Substitutions in a nanobody against N-acetylmuramic acid 6-phosphate phosphatase

An arginine, set beside an aspartate in a surface loop, marks this site on N-acetylmuramic acid 6-phosphate phosphatase from Gammaproteobacteria. The binder is a nanobody. All structures, and all verdicts on whether binding rises, falls or holds, are computed rather than measured.

Target sequence: MLVIFDWDGTLIDSTGKIVGAMQAAIEGLGLPPLEDAPIQNIIGLGLPEAILKLYPHEPASVRESLRVGYSKAFVKADTVPCELYGGVETTLASLKNANMQLAVATGKSRKGLDRQLAKLGWADYFDATRCADETESKPSPLMLQQLLHELDVSVDRALMVGDTEYDLLMAKNAGMASVGVSYGAHSVAHLQTFDPVVIVDHMSELGNYVLGRL

Starting nanobody: QVQLVESGGGSVQAGGSLRLSCAASGSLSKFLALAWFRQAPGKGREGVAVIGFRVRYTDAVKGRFTISQDNAKNTLYLQMNSLKPEDTAMYYCAAESLGSKGPSLLSPEGYNYWGQGTQVTVSS

In silico complex, binder last:
């Protein structure tokens, strides 16, 4: 059995920092202002894809400047570490103790994920990870297919856990079962339209769902 | 150590229905996957229906068969409707308690527990 997690908004309470870093970069470039909600809605996409969604009519050079500005702002803000959501550490430990394989599928860059894993002392914690700059952005199923191949796991033995439509649609495109979390970037009502097997309000409920089948 | 015992097989005419039951000697909730397999004469054992994270069916039975479980009774069911002569086979209940690496849950590999089977015969 394999449980695959998104990172931002699923395991780590980082959505506020992401929105704040993007707003700072937008302001610093003098771009047309955006509300927080549009920015929150693109959390989970690869950064170039997210910026294209936010500013589809700006030149590619302006979008690249925004990408660079966001990366600098986020690294600066991340000197104060984000916290794991409540129940995450305990639930992941329980899954490992039950001999589950654990993986990460994230819209974050490899450098960004590795930095945060290092801060947690989790450099070797997950059996495999995939980042958006190594593969196709969500909702392409390729990230999940690569994890299944690397870990030698059939798709019907795996579960995707995420907080956005991009996670759940990626799982649906891979033919994989999914769990939504209610506390992240996208609403429960929105997540339900992508056919998750359950939506949980706390990570311990995911643990109960998976371990109750052992 | 867990025992699985199938029942509910028999003879029925085409278009008929049967309900198979699989009684477990222990809790069904401890299994990672619960499945029905079948074996026709001269054929290999094939997956029919499985409860993993999602319910799955082989194409030949979709829309006609329904797998379900009752954890209070420690019983797995297979409701078989609109039966066809090609559904004639020995039907086996199976369970997997530990996640093994391997093929699809509709493949017999990785299943740790098996019943002795119940015969289903569908006449034309």
């Amino acid at each position: 059995m394999l449980v695959i997690f998104d990172w931002d908004g699923t395991l780590i309470d980082s959505t506020g920092k992401i929105v704040g870093a993007m707003q700072a970069a937008i302001e610093g470039l003098g771009l047309p202002p955006l509300e927080d909600a549009p920015i929150q809605n693109i959390i989970g996409l690869g950064l170039p894809e997210a910026i294209l969604k936010l500013y589809p009519h700006e030149p590619a050079s302006v979008r690249e400047s925004l990408r660079v500005g966001y990366s600098k702002a986020f690294v600066k803000a991340d000197t104060v570490p984000c916290e794991l959501y409540g129940g995450v550490e305990t639930t992941l430990a329980s899954l490992k103790n039950a001999n589950m394989q654990l993986a990460v599928a994230t819209g974050k860059s490899r450098k960004g994920l590795d930095r945060q894993l290092a801060k947690l002392g989790w450099a070797d914690y997950f059996d495999a990870t995939r980042c958006a700059d190594e593969t196709e952005s969500k909702p392409s199923p390729l990230m999940l297919q690569q994890l299944l191949h690397e870990l030698d796991v059939s798709v019907d033995r795996a579960l995707m856990v995420g907080d956005t439509e991009y996670d759940l649609l990626m799982a649906k495109n891979a033919g994989m079962a999914s769990v939504g979390v209610s506390y992240g970037a996208h609403s429960v009502a929105h997540l339900q339209t992508f056919d998750p097997v359950v939506i949980v309000d706390h990570m311990s409920e995911l643990g109960n769902y998976v371990l109750g089948r052992l | 150590q867990v025992q699985l015992v199938e029942s509910g097989g028999g003879s029925v005419q085409a278009g008929g229905s049967l309900r198979l039951s699989c009684a477990a000697s222990g809790s069904l909730s401890k299994f990672l996957a619960l499945a029905w397999f079948r074996q026709a004469p001269g054929k290999g054992r094939e997956g029919v229906a499985v409860i993993g994270f999602r319910v799955r069916y082989t194409d030949a039975v979709k829309g006609r068969f329904t797998i379900s479980q009752d954890n209070a009774k420690n019983t797995l069911y297979l409701q078989m409707n609109s039966l066809k002569p090609e559904d004639t086979a020995m039907y086996y209940c199976a369970a997997e308690s530990l996640g093994s690496k391997g093929p699809s849950l509709l493949s017999p590999e990785g299943y740790n527990y098996w019943g002795q089977g119940t015969q289903v015969t569908v006449s034309s």

Numbering is sequential along each chain, with no antibody scheme. At the start, the nanobody's CDR3 loop meets that pair, target Arg157 and Asp156. CDR2 rests Phe53 against target Met1, Arg157, Ala158, Leu159 and Tyr209, while CDR1 lies along the target's C-terminal Arg213 and Leu214. Each mutant is compared with the parent, the best design so far.

1. Glu96 to Trp, Ser97 to Met and Pro103 to Thr, all in CDR3, are together predicted to be severely damaging. In the parent, Glu96 forms a salt bridge with target Arg157, the Pro103 backbone hydrogen-bonds to the same arginine, and Ser97 grazes target Leu214. The mutant cannot be placed reliably. Losing the carboxylate is a plausible cause, although the substitutions are not tested separately.

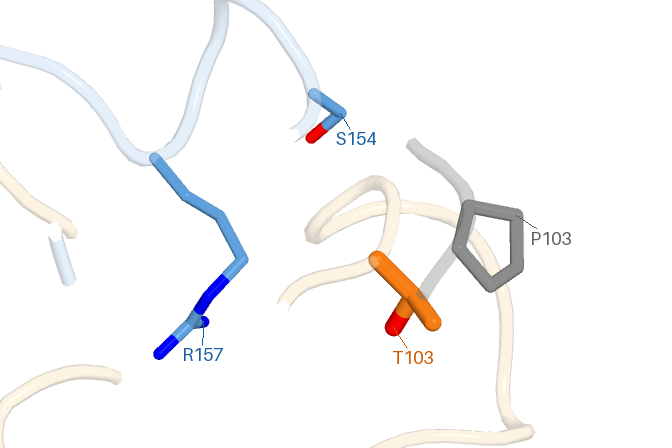
Pro103 to Thr near target Ser154 and Arg157, with the old side chain gray, the new one orange and target residues blue. Here and below, any dashes link polar atoms that lie close in one sampled model; the text counts only contacts that most of the models share.

2. With Gly52 to Glu in CDR2 and Ser104 to Pro in CDR3, computed binding goes down sharply. The Gly52 backbone had hydrogen-bonded to target Arg213, and Ser104 to target Asp156. No dependable complex emerges. Proline has neither a hydroxyl nor an amide hydrogen to offer the aspartate, and glutamate may not fit where glycine sat.

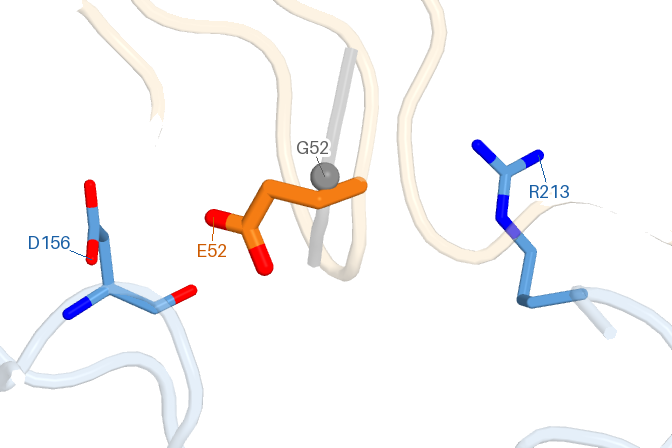
Gly52 to Glu, with target Asp156 and Arg213.

3. Leu32 to Tyr in CDR1 is predicted to be advantageous, and this mutant becomes the parent. Leucine lay against target Met1 and Leu214, with a backbone hydrogen bond to Arg213. Tyrosine gives up that bond but keeps the packing, reaches target Met100 and hydrogen-bonds to the backbone of target Ala98. Its longer ring, tipped with a hydroxyl, seems well suited to methionines bordered by exposed backbone. Elsewhere, binder Arg54 leaves target Asp195 and Val197 for Gly175, and the backbones of binder Gly99 and Gly110 gain bonds to target Met1 and Arg157, respectively.

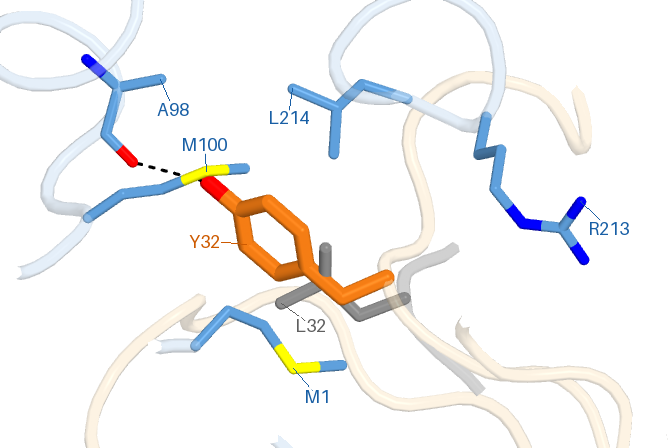
Leu32 to Tyr among target Met1, Ala98, Met100, Arg213 and Leu214.

4. Ile51 to Glu in CDR2 makes the nanobody far less likely to bind, by the model. Isoleucine only brushes target Arg213, so lost contacts hardly explain why the mutant's position becomes uncertain. This residue often faces into the nanobody fold, where a charge could unsettle CDR2.

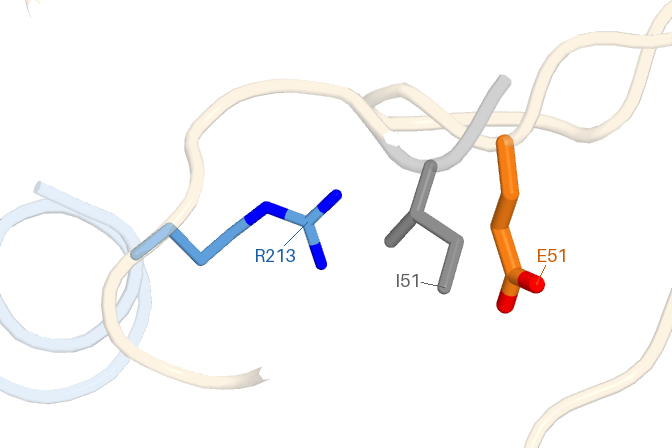
Ile51 to Glu beside target Arg213.

5. Lys30 to Arg in CDR1, with Ser104 to Ile and Leu105 to Tyr in CDR3, is far inferior by the score. The Lys30 backbone had bonded to that of target Leu214, something arginine could in principle preserve. Ser104 and the Leu105 backbone had bonded to target Asp156, with the leucine resting against Asp156 and Arg157. The mutant has no trustworthy docked structure, perhaps because larger side chains crowd this closely fitted stretch.

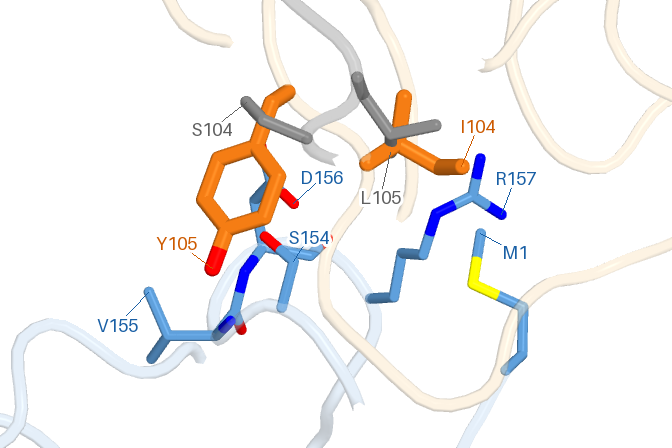
Leu105 to Tyr and Ser104 to Ile, overlaid on the parent's pose near target Ser154, Asp156 and Arg157.

6. Arg54 to Ser in CDR2 and Gly110 to Ala in CDR3 send computed binding up, and both are carried forward. Arg54 had bonded to the backbone of target Gly175 and leaned on Ala177, whereas serine just skims Ala177 and Val197. Ala110 stays near target Arg157 without glycine's backbone bond. These lighter contacts do not explain the gain. Shedding a flexible, charged side chain or stiffening CDR3 might help, but neither substitution can be credited alone.

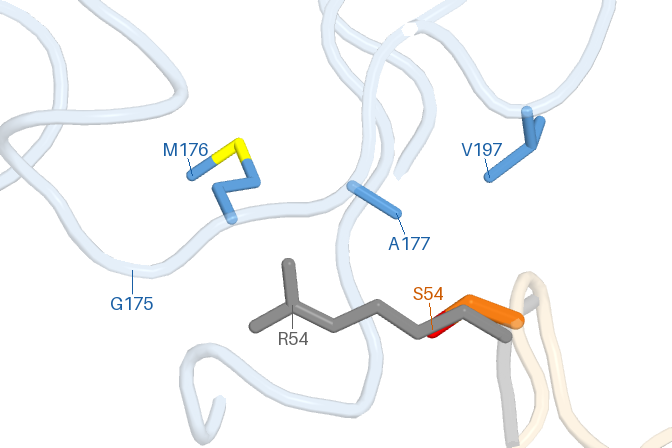
Arg54 to Ser, with target Gly175, Met176, Ala177 and Val197.

7. The CDR3 mutant Ser100 to Tyr, Pro103 to Ile and Asn112 to Asp is inferior by the score. Ser100 had a backbone bond with target Met1 and lay against target Gln101, while Tyr100 instead bonds through its backbone to target Arg157. Ile103 keeps proline's backbone bond to that arginine, but binder Gly102 loses its own. Position 112 has no lasting contact in either form. The rearrangement around binder position 100 may account for the decline.

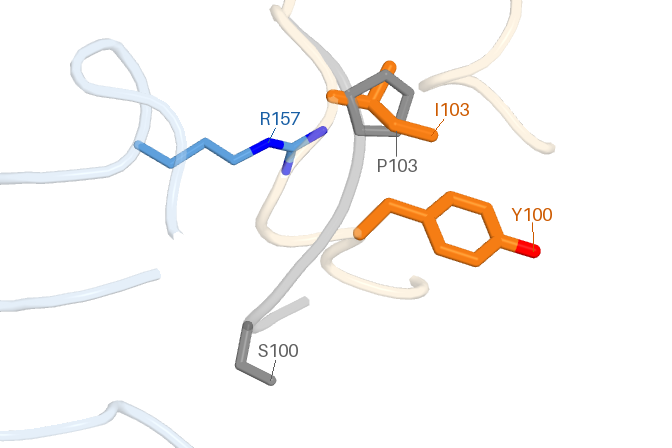
Ser100 to Tyr and Pro103 to Ile near target Arg157, with the parent overlaid on the mutant's pose.

8. Ser29 to Arg in CDR1, with Ser100 to Thr and Pro103 to Val in CDR3, is predicted to be damaging. Position 29 remains at the fringe of the target's C-terminus, and Val103 retains the backbone bond to target Arg157. Thr100, however, holds no stable contact, and binder Gly99 and Gly102 lose their bonds to target Met1 and Arg157. A beta-branched threonine may disfavor the loop shape that serine permits.

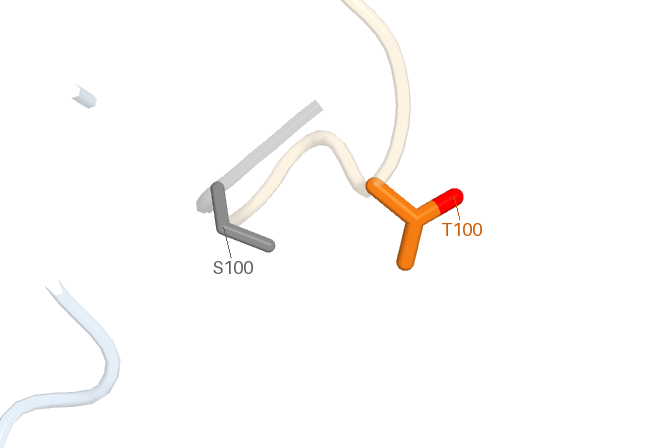
Ser100 to Thr, with the parent overlaid on the mutant's pose and no target residue close enough to draw.

9. Computed binding drops steeply with Gly99 to Leu, Gly102 to Gln and Ser104 to Ile in CDR3. Leu99 touches target Met1 but loses the backbone pairing, while Gln102 keeps the bond to target Arg157. Ile104 trades serine's bonds to target Ser154 and Asp156 for a backbone bond to Asp156 and packing against Asp156 and Arg157. Binder Tyr32 loses target Ala98 and Met100, and binder Arg56 exchanges its Asp156 salt bridge for a bond to target Gly175. A new bond from binder Ser100 to Arg157 apparently cannot offset this wider disturbance.

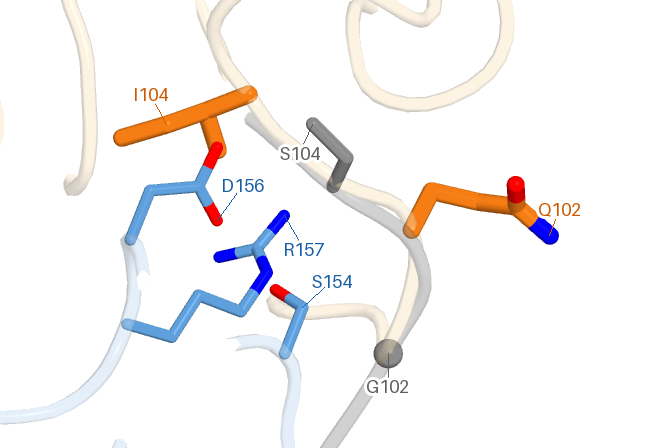
Ser104 to Ile and Gly102 to Gln, with target Ser154, Asp156 and Arg157.

10. Ser97 to Glu in CDR3 is predicted to be strongly damaging. Neither residue makes a persistent contact with the target, so the contacts offer no explanation. An added negative charge next to binder Glu96 might alter the loop's preferred shape.

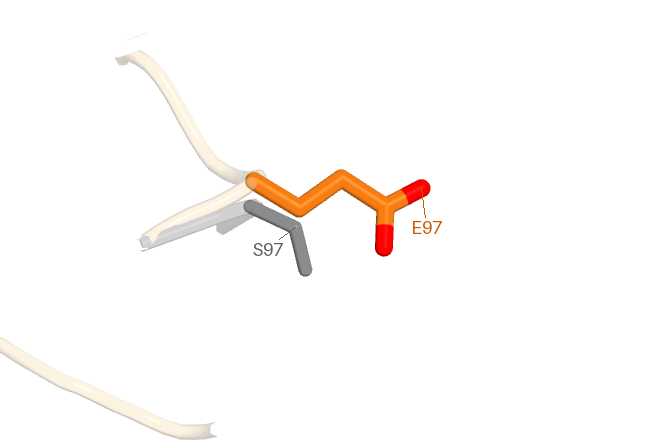
Ser97 to Glu, with the parent overlaid on the mutant's pose and no target residue within drawing range.

11. Pro103 to Ile, Leu106 to Phe and Asn112 to Asp in CDR3 give a mutant that is superior by the score and becomes the parent. Ile103 keeps the backbone bond to target Arg157, Phe106 grazes target Asp156 as leucine did, and Asp112 has no steady partner. The changes lie nearby: the binder's Lys101 backbone takes over the Arg157 bond from Gly102, which now pairs with target Ser154. Binder Ser100 loses its bond to target Met1, and binder Arg56 swaps its salt bridge for a bond to target Gly175. Mutant 7 shared this parent and two substitutions, so the difference comes from adding Phe106, keeping Ser100, or both.

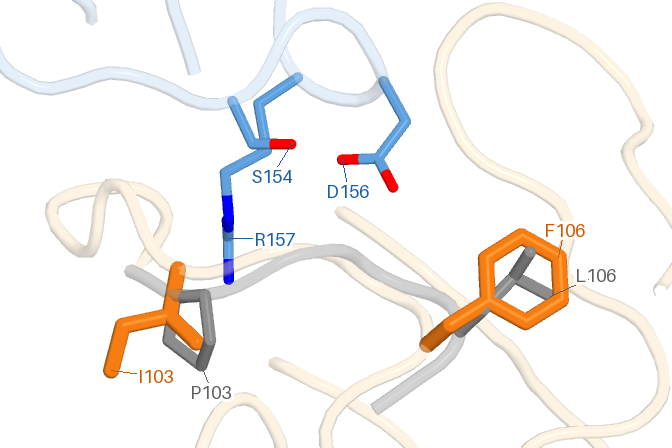
Pro103 to Ile and Leu106 to Phe, with target Ser154, Asp156 and Arg157.

12. Ser29 to Phe in CDR1 and Gly102 to Tyr in CDR3 leave the design much less likely to bind, by the model. Ser29 had only light contact with target Leu211 and Gly212, whereas Gly102 paired its backbone with target Ser154. No convincing arrangement is found for the mutant. The CDR3 turn may need glycine's flexibility, though either new ring could interfere.

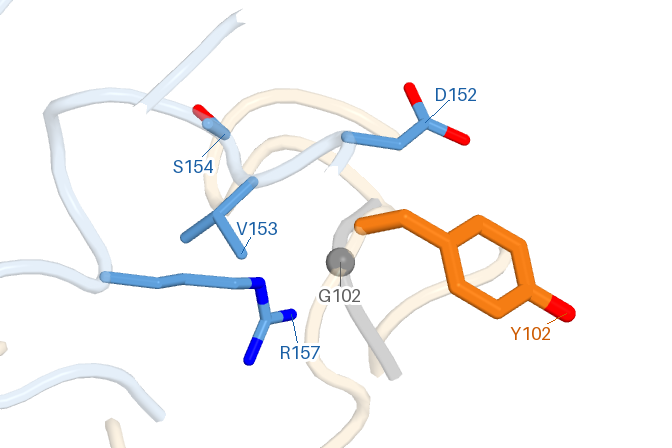
Gly102 to Tyr, with target Asp152, Val153, Ser154 and Arg157.

13. Arg56 to Asn in CDR2, with Gly99 to Val and Gly102 to Ser in CDR3, is greatly inferior by the score. The shorter Asn56 loses arginine's contacts with target Asp156 and Gly175. Val99 and Ser102 rest against target Met1 and Asp152, respectively, but lack the glycines' backbone pairing. Binder Lys101 shifts toward target Leu151 and Val153, and Tyr32 again loses target Ala98 and Met100. The resemblance to mutant 9 suggests that bulk at binder position 99 displaces the tyrosine.

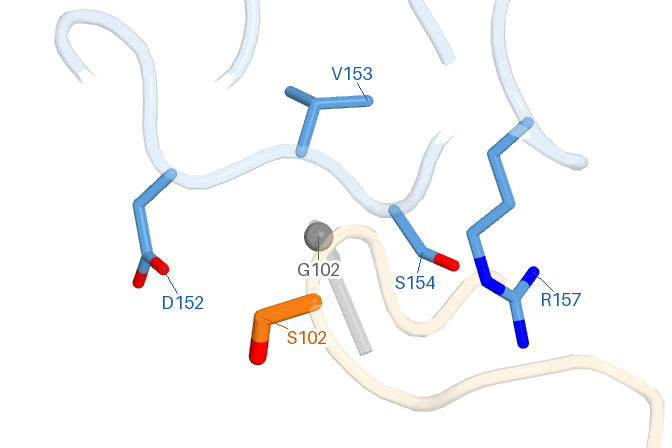
Gly102 to Ser, with target Asp152, Val153, Ser154 and Arg157.

14. After Ser29 to Gly in CDR1 and Phe53 to Val in CDR2, computed binding falls a long way. Ser29 is peripheral, but the parent's Phe53 nestles among target Met1, Arg157, Ala158, Leu159 and Val210, with a backbone bond to Tyr209. The mutant's placement is unreliable. Valine is probably too short to fill this largely nonpolar patch, although a looser CDR1 could contribute.

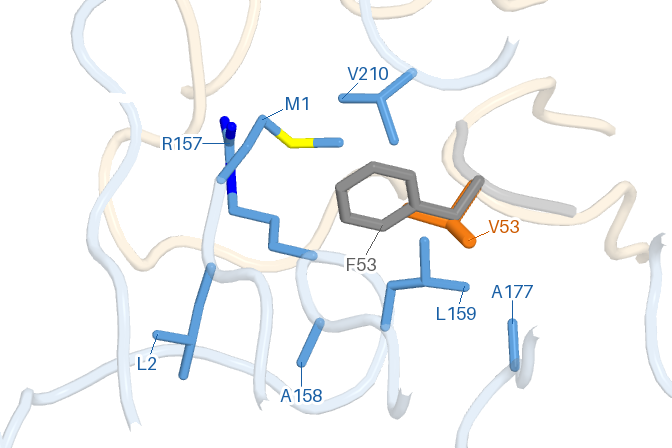
Phe53 to Val, overlaid on the parent's pose among target Met1, Arg157, Ala158, Leu159 and Val210.

15. Phe53 to Asp, on its own, is predicted to be highly damaging. The model finds no credible complex once the ring against target Met1, Leu159 and Val210 is gone. Although target Arg157 is close, aspartate would presumably bury a charge among nonpolar groups and, like valine, leave space unfilled.

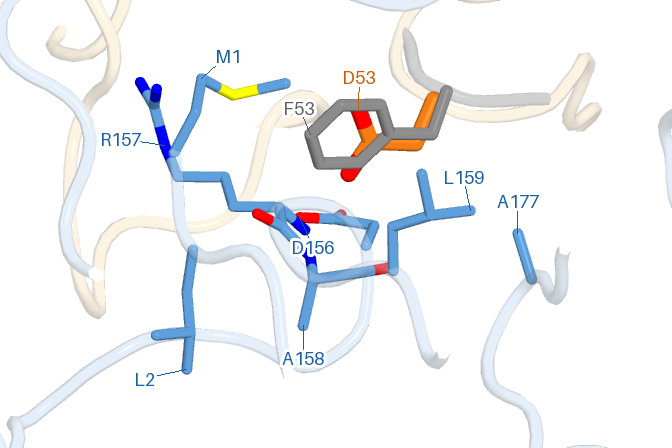
Phe53 to Asp, overlaid on the parent's pose among target Met1, Arg157, Ala158 and Leu159.

16. Leu98 to Ile, Ser100 to Thr and Ala110 to Phe in CDR3 make binding far less likely, by the model. In the parent, Leu98 brushes target Asn99, Ser100 brushes target Met1 and Asn99, and Ala110 skims target Arg157. Such slight contacts do not explain why the mutant cannot be docked with confidence. Beta-branching or the large ring may distort the loop.

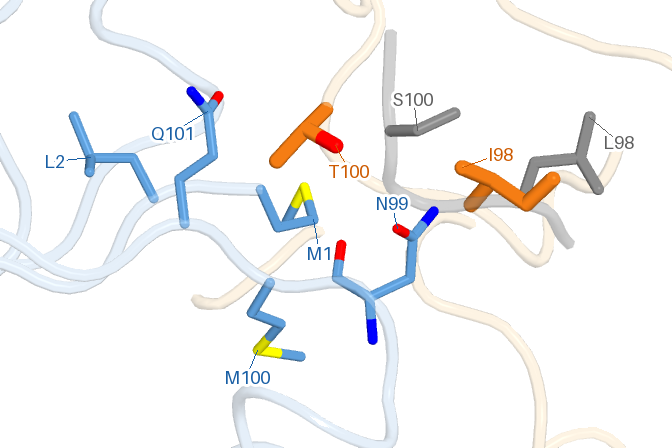
Ser100 to Thr and Leu98 to Ile, overlaid on the parent's pose near target Met1, Asn99, Met100 and Gln101.

The best design overall is mutant 11, which is far superior to the start by the score and has a confidently predicted interface. It carries Leu32 to Tyr, Arg54 to Ser, Pro103 to Ile, Leu106 to Phe, Gly110 to Ala and Asn112 to Asp.

Final nanobody: QVQLVESGGGSVQAGGSLRLSCAASGSLSKFYALAWFRQAPGKGREGVAVIGFSVRYTDAVKGRFTISQDNAKNTLYLQMNSLKPEDTAMYYCAAESLGSKGISLFSPEAYDYWGQGTQVTVSS

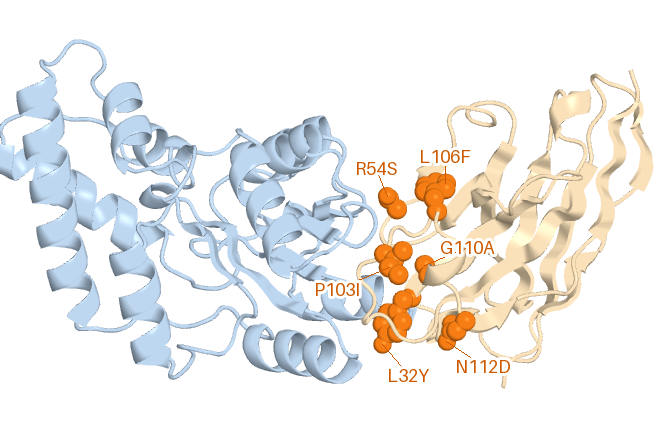
The final complex, with the target pale blue, the binder pale orange and side chains that differ from the start as orange spheres.

The predictions favor a binder with aromatic side chains around target Met1. Phe53 covers the nonpolar patch by target Leu159 and Val210, and Tyr32, the only gain traced to a single substitution, reaches target Met100 and the Ala98 backbone. At target Asp156 and Arg157, the favored design keeps an acidic Glu96, a small hydrogen-bonding Ser104, a nonpolar Leu105 and a long Arg56, whose salt bridge appears dispensable.

Much of the remaining interface uses the CDR3 backbone, where the predictions favor glycine at 99 and 102 and serine at 100, though these were changed only in combinations. Ser54, Ile103, Phe106, Ala110 and Asp112 are likewise supported only in their groups. Avoid acidic side chains at binder positions 51, 53 and 97, and be wary of shrinking Phe53 or adding bulk at the small residues that let CDR3 lie close to the target.